The target is ceramide-1-phosphate transfer protein: MDAVESDFNLKVVLVSFKQCLNEKEEVLLEHYLAGWRGLVRFLNSLGAIFSFISKDVVTKLQRPPAGPLQQPAVHGGLRGGQPDGGPGAPLPPPGLGLPDVLRLHRALRWLQLFLEGLRTSPEDARTAVLCTDSYNASLAAYHPWIIRRAVTVAFCTLPTRKVFLEAMNVGSTEQAVAMLGEALPFIEHVYDISQKLYAEHALLDLP

The starting design is a minibinder of 67 residues: QKLTEAQVKAANLAKGYLEVAYARGLHFLDADADDDDAGLSDEDRREMEARARRLQRKYWREYLRNQ

Predicted structure:
């Protein structure tokens, strides 16, 4: 560890999501969760008001994998139309299940879109607008009104684009933009594979 | 980094609305769109919406003034 041990390092996200797909384009849970641990550090950079987001993510990431998630590939234990621990089953111990991964999956699209907005926008872009637009295009559809209103008001407190890019700890802001361009296709591909798999198994609406 | 007056008010309003949600068991990742109206009247929802919109417009005006 050296002077660059910081809250967020985009290289960790890149490496983790790059390793997340095997040769069969299956999503490997171990690397998926490692990528998410990197993204938690990004969430922490949004500001203290946003701890409600990072805490929820950390809580899920600390659960040991259970049921179908005890296989190396996320989809390897799926069964059509029936989530693990379905109605009438004994209450399982708290572990990471398909409903948890679904919630992480929904949040991943929001972060993908926000990071893409940070990458492609002009230097004077308003991060509140970038984040709100990304949220409305993704995660907002799954939220009750009170959550949607609270978080979009909170986005007004976000730091500038330059501050975000500097906080990625990969060198200059130009280097951060370049590395986002490298990382985001992997994140997008992981999301797309997972989305298709969940859709095929009727798992997109797990309670 | 020092927040503007509008940003401080936005943080405080957002915190207040989050506290309402948490008291009802609504968490960021686990909440569902179908949860959002239990216990809040339409009038309360409209008032909260109006407050949020006024504050966001104030933030926008303050941001433009500081360009």
């Amino acid at each position: 560890m050296d002077a660059v041990e910081s809250d967020f390092n985009l290289k960790v996200v890149l490496v983790s999501f790059k390793q997340c797909l095997n040769e069969k384009e299956e999503v490997l849970l171990e690397h998926y969760l490692a990528g998410w641990r990197g993204l938690v550090r990004f969430l922490n950079s949004l500001g203290a008001i946003f701890s409600f987001i990072s805490k929820d993510v950390v809580t899920k990431l600390q659960r040991p994998p259970a049921g179908p998630l005890q296989q190396p590939a996320v989809h390897g234990g799926l069964r059509g139309g029936q989530p693990d621990g379905g109605p009438g089953a004994p209450l399982p111990p708290p572990g990471l299940g398909l409903p948890d991964v679904l919630r992480l999956h929904r949040a991943l699209r929001w972060l993908q879109l926000f990071l893409e907005g940070l990458r492609t926008s002009p230097e004077d872009a308003r991060t509140a607008v970038l984040c709100t637009d990304s949220y409305n295009a993704s995660l907002a559809a799954y939220h009750p009104w009170i959550i949607r209103r609270a978080v979009t008001v909170a986005f007004c407190t976000l730091p500038t684009r330059k501050v975000f890019l500097e906080a990625m700890n990969v060198g200059s802001t130009e280097q951060a933009v370049a590395m986002l361009g490298e990382a985001l296709p992997f994140i997008e591909h992981v999301y797309d594979i997972s989305q298709k798999l969940y859709a095929e198994h009727a798992l997109l609406d797990l309670p | 980094q020092k927040l503007t007056e509008a940003q401080v008010k936005a943080a405080n309003l957002a915190k207040g609305y989050l506290e309402v949600a948490y008291a009802r068991g609504l968490h960021f990742l686990d909440a569902d769109a179908d949860d959002d109206d239990a216990g809040l009247s339409d009038e309360d929802r409209r008032e909260m919406e109006a407050r949020a919109r006024r504050l966001q417009r104030k933030y926008w005006r303050e941001y433009l003034r500081n360009q």

The site is largely helical. A binder loop sets Phe28 among the target's Phe52, Ile53, Trp110, Leu139, His143 and Val151, while the binder's helices meet the mostly nonpolar target stretch from Tyr142 to Thr157. All structures, and all verdicts on binding, are computed rather than measured. Each mutant carries swaps in the binder and is compared with the baseline, the best design so far.

Binder Ala21, in helix 1, rests against target Ile146. What does A21V do?

Result: Predicted binding is weaker, and the swap is dropped. Valine keeps target Ile146 and also reaches Phe52 and Ile147. The added contact may come with crowding, or the branched side chain may suit the helix less well than alanine.

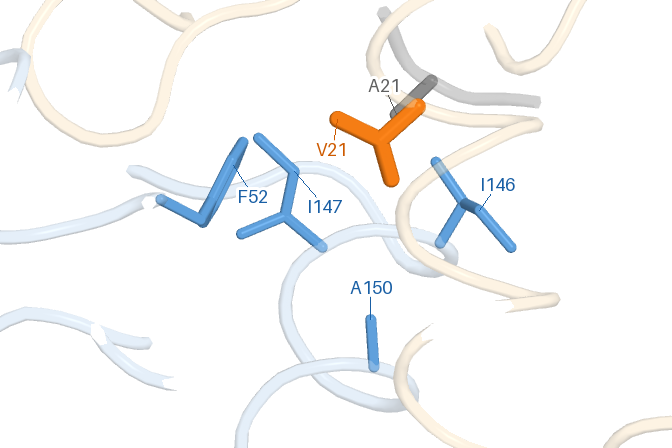
A21V beside target Phe52, Ile146, Ile147 and Ala150, with the old side chain gray, the new one orange and the target's residues blue. In every panel, a dashed line is a polar contact in that particular model; a bond that most other predictions lack is treated as absent in the text.

In helix 1, binder Gln7 touches target Thr157 and hydrogen-bonds to the Cys156 backbone. In helix 3, binder Arg53 lies near the similarly charged target Arg149. How does Q7I/R53D fare?

Result: It ranks about level with the baseline, which stays. Ile7 keeps the Thr157 contact without the hydrogen bond, and Asp53 forms a salt bridge with Arg149. The loss and gain may cancel, or both may matter little.

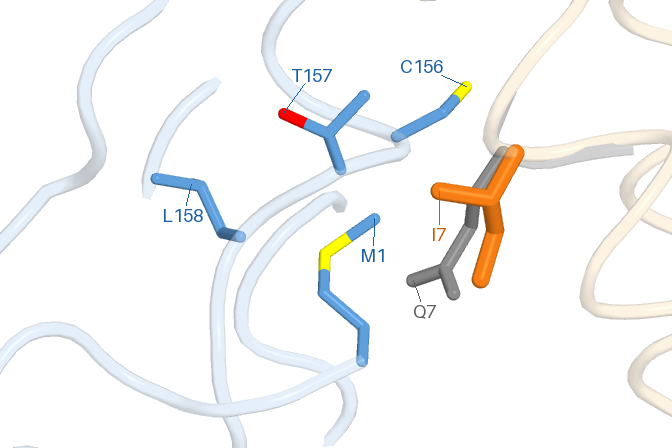
Q7I with target Cys156, Thr157 and Leu158.

Binder Lys15, in helix 1, grazes target Ile49, and binder Trp60, in helix 3, leans on target Arg126. What follows from K15R/W60Y?

Result: Predicted binding is essentially unchanged, and neither swap is kept. Arg15 settles against Ile49, Tyr60 has no lasting target contact, and binder Gln56 loses its hydrogen bond to target Arg149. This looks like an exchange of minor contacts.

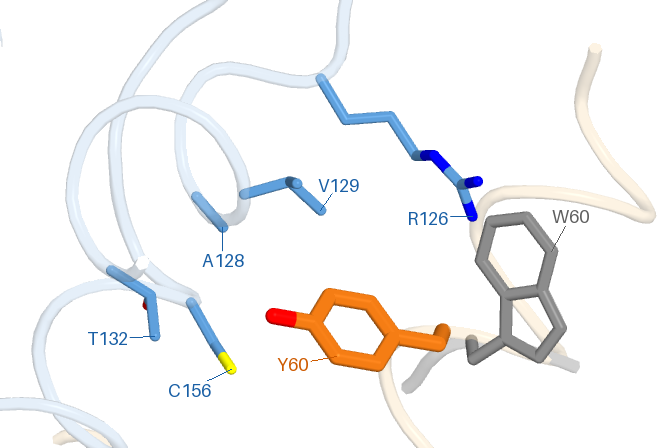
W60Y with target Arg126, Val129 and nearby residues.

Binder Asp36, in helix 2, touches target Pro144 and hydrogen-bonds to the Trp145 backbone, while the binder's loop residue Ala38 has no stable partner on the target. Where does D36S/A38Y rank?

Result: It ranks higher and becomes the baseline. Ser36 gives up the aspartate's contacts, but Tyr38 lies against Pro144, as does binder Leu26. Binder Asp32 gains salt bridges to target Arg103 and Arg106. Aromatic rings pair well with proline, and the loop may also sit more favorably, but neither swap can be credited alone.

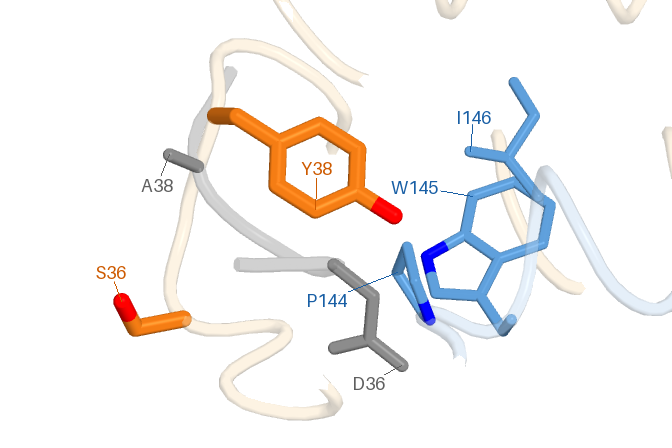
D36S/A38Y near target Pro144, Trp145 and Ile146, with the old binder laid onto the new pose.

In this baseline, binder Trp60 contacts target Arg126 and Val129. What does W60Y do by itself?

Result: The ranking hardly moves, so Trp60 stays. Tyrosine reaches the same residues, suggesting that either aromatic ring serves here.

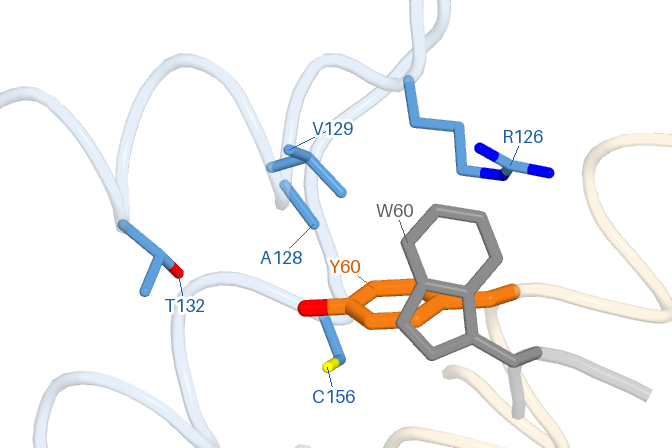
W60Y alongside target Arg126, Ala128, Val129 and Thr132.

Binder Asn12, in helix 1, makes no sustained contact with the target. How does N12F compare?

Result: Predicted binding is stronger, and N12F joins the baseline. Phe12 has no steady target contact either. However, binder Tyr17 gains contact with target Ile146 and Val153 and a hydrogen bond to Arg149, while the binder's Asp32 salt bridges and Tyr38 contact disappear. The benefit may be indirect, perhaps because phenylalanine suits a helix better than asparagine does.

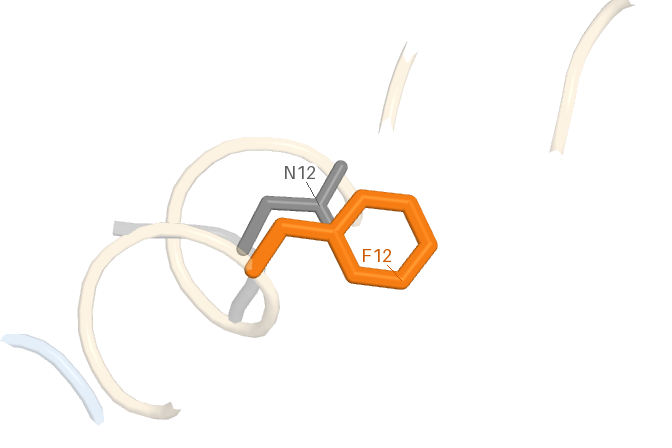
N12F, with no target residue close enough to draw.

Binder Tyr17, in helix 1, now lies against target Ile146, Arg149, Ala150 and Val153 and hydrogen-bonds to Arg149. What is the effect of Y17L?

Result: The mutant ranks about the same and is not kept. Leucine loses Val153 and the hydrogen bond but retains the other contacts, so nonpolar packing may be this position's main job.

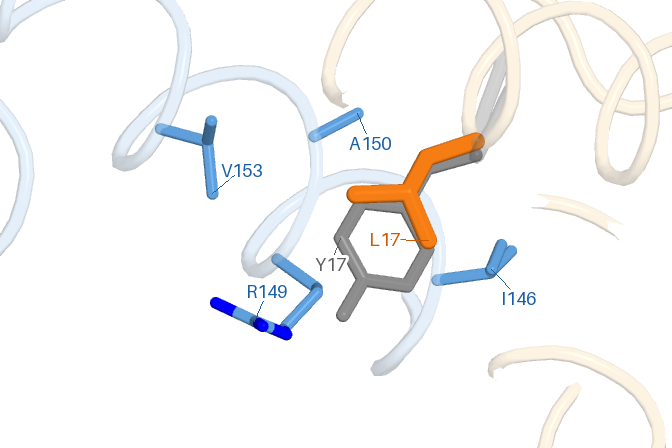
Y17L among target Ile146, Arg149, Ala150 and Val153.

With binder Tyr17 on that same patch, and the binder's loop residue Leu26 against target Ile147, what comes of Y17W/L26K?

Result: It ranks lower, and the baseline stands. Trp17 gains target Trp145 but loses Val153 and the hydrogen bond. Lys26 touches target Pro144 and Ile147, and binder Ala33 loses its backbone hydrogen bond to target Tyr142. The larger ring, a charge beside nonpolar residues, or both could be responsible.

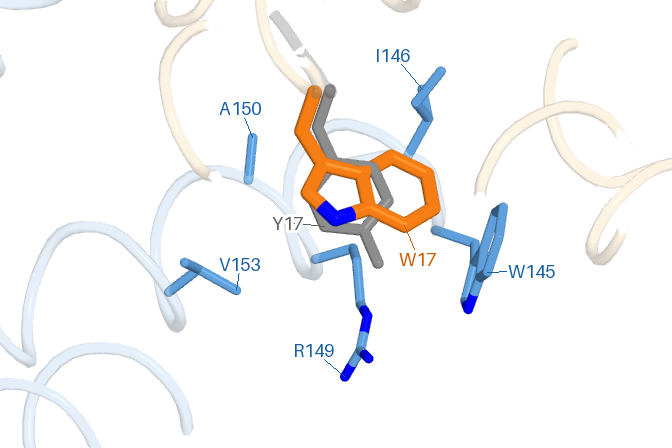
Y17W with target Trp145, Ile146, Arg149, Ala150 and Val153.

The binder's loop residue Asp32 now only brushes target Tyr142 and Pro144. How does D32S rank?

Result: About level, so Asp32 remains. Serine makes the same faint contacts, which suggests that this baseline does not depend on the charge.

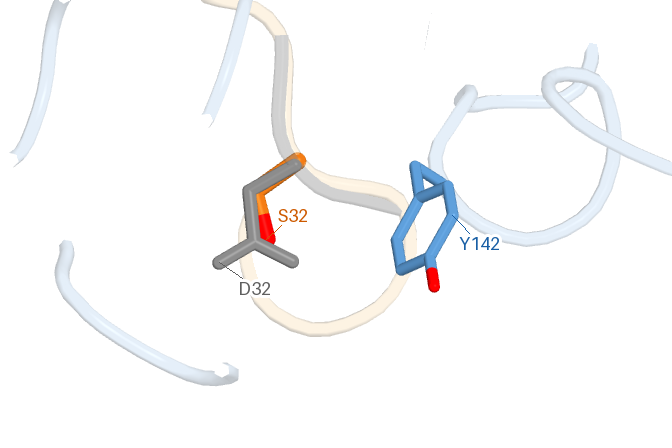
D32S beside target Tyr142.

Binder Leu3, in the loop before helix 1, scarcely reaches target Thr157. What happens with L3Y?

Result: Predicted binding holds steady, and the swap is set aside. Tyrosine skims target Gly47, Ala48 and Thr157, probably too lightly for its ring to contribute.

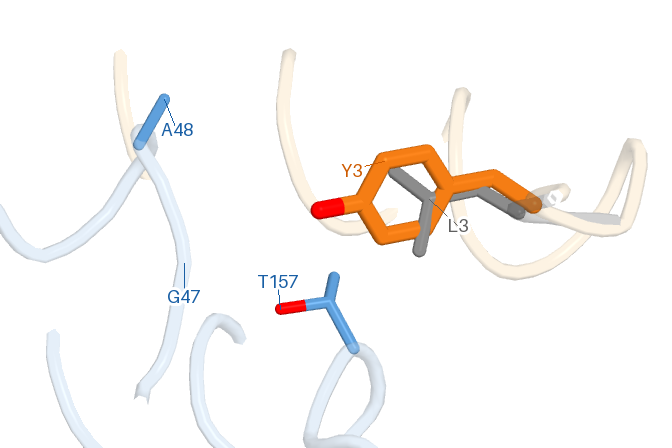
L3Y near target Gly47, Ala48 and Thr157.

Binder Leu18, in helix 1, sits against target Phe52 and Ala150. How does L18I fare?

Result: It roughly ties with the baseline and is not adopted. Isoleucine keeps Phe52 and loses Ala150, a contact that appears dispensable.

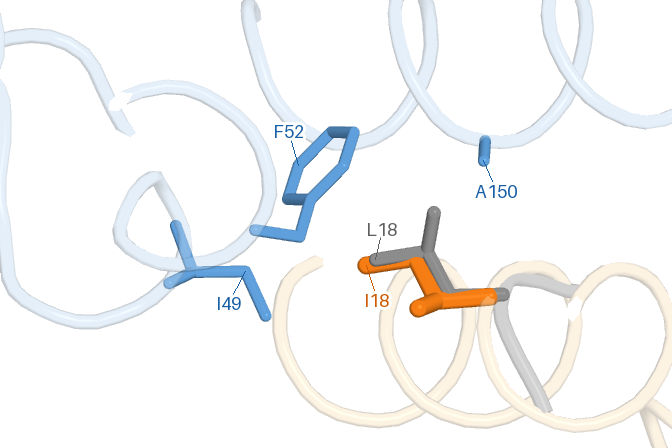
L18I with target Ile49, Phe52 and Ala150.

What if L18A instead shortens the leucine that meets target Phe52 and Ala150?

Result: The rank is again similar, and Leu18 stays. Alanine still touches Phe52, although binder Phe28 no longer does. A large side chain seems unnecessary at position 18.

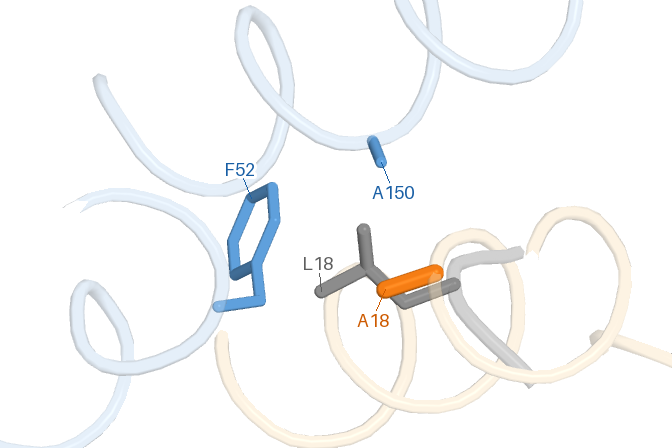
L18A with target Phe52 and Ala150.

Binder Ala10, in helix 1, lightly touches target Val153, Cys156 and Thr157. Binder Glu49, in helix 3, forms a salt bridge with target Arg149. Where does A10F/E49Q land?

Result: Predicted binding is much the same, and neither swap is carried forward. Phe10 presses on Val153 and Cys156, while Gln49 trades the salt bridge for contact with target Trp145. Added packing may offset the lost charge pair, or neither may count for much.

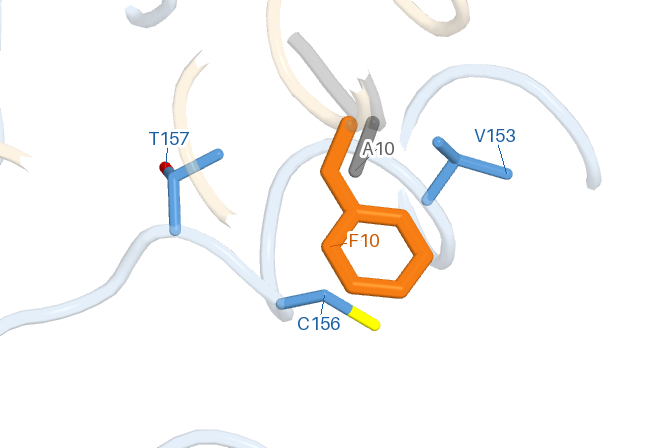
A10F beside target Val153, Cys156 and Thr157.

Binder Lys15 grazes target Ile49, and binder Tyr17 covers target Ile146, Arg149, Ala150 and Val153. What does K15R/Y17L do?

Result: It ranks alongside the baseline, which is retained. Arg15 remains marginal, and Leu17 again gives up Val153 and the hydrogen bond to Arg149. Binder Val20 and Leu26 lose touch with target Ile146 and Ile147, respectively. Leucine probably preserves enough of the tyrosine's packing.

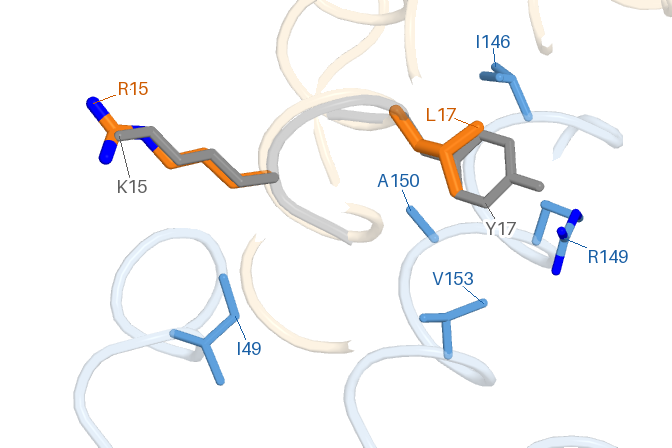
K15R/Y17L with target Ile49, Ile146, Arg149, Ala150 and Val153.

The binder's loop residue Asp30 forms a salt bridge with target Lys60 and lies near the negative target Asp100. Binder Tyr17 occupies its patch around target Ala150. How does Y17K/D30S compare?

Result: Predicted binding is far weaker, and the mutant is rejected. The binder shifts on the target, leaving Lys17 without stable contact and Ser30 just brushing target Tyr142 and His143. Binder Gln7 and Leu13 lose contacts as Val8, Phe12 and Leu18 find new ones. Lysine plausibly suits a nonpolar patch beside target Arg149 poorly, and losing the salt bridge may loosen the loop, but the two effects cannot be separated.

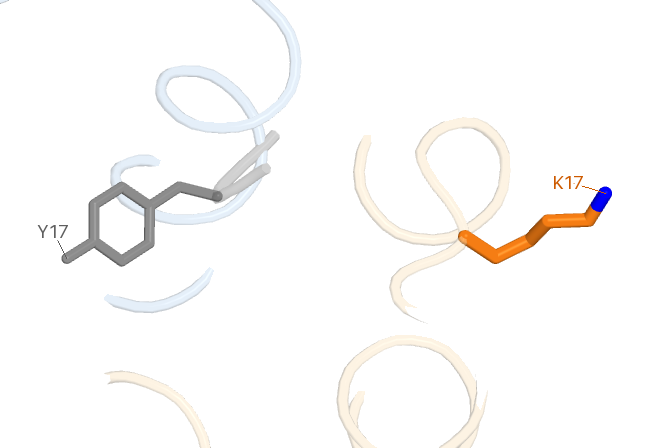
Y17K, with the old binder laid onto the new pose and no target residue close enough to draw.

The best design carries N12F/D36S/A38Y, ranks higher than the start and has a confidently predicted interface: QKLTEAQVKAAFLAKGYLEVAYARGLHFLDADADDSDYGLSDEDRREMEARARRLQRKYWREYLRNQ

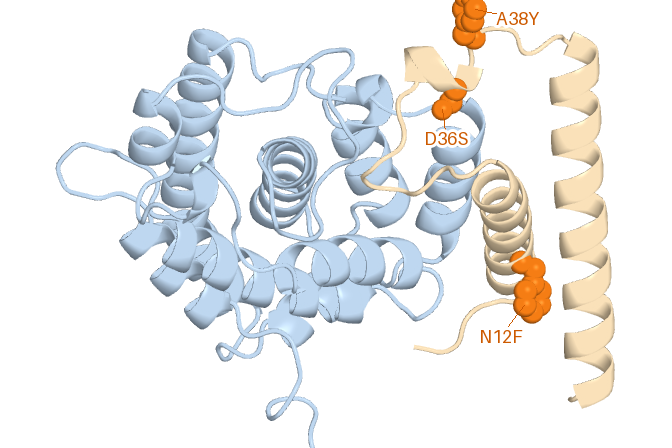
The whole final complex, with the target pale blue, the binder pale orange and the side chains changed from the start as orange spheres.

The predictions favor a binder that combines a close-fitting loop with a nonpolar helix face. In the loop, Phe28 fills a hydrophobic cluster, the backbones of Phe28 and Leu29 hydrogen-bond to target Asp56, and Asp30 pairs with target Lys60. These roles rest on modelled contacts, since none of those residues is swapped alone. Further along, binder Asp37, Arg45 and Met48 gather around target Trp145.

On helix 1, the predictions favor small alanine over valine at 21 and accept tyrosine or leucine at 17, while 18 tolerates nonpolar side chains of different sizes. They also favor Phe12, despite its lack of steady target contact, and Ser36 together with Tyr38. They argue against pairing Trp17 with Lys26 and, most strongly, Lys17 with Ser30. Extra contact alone is no assurance of stronger predicted binding.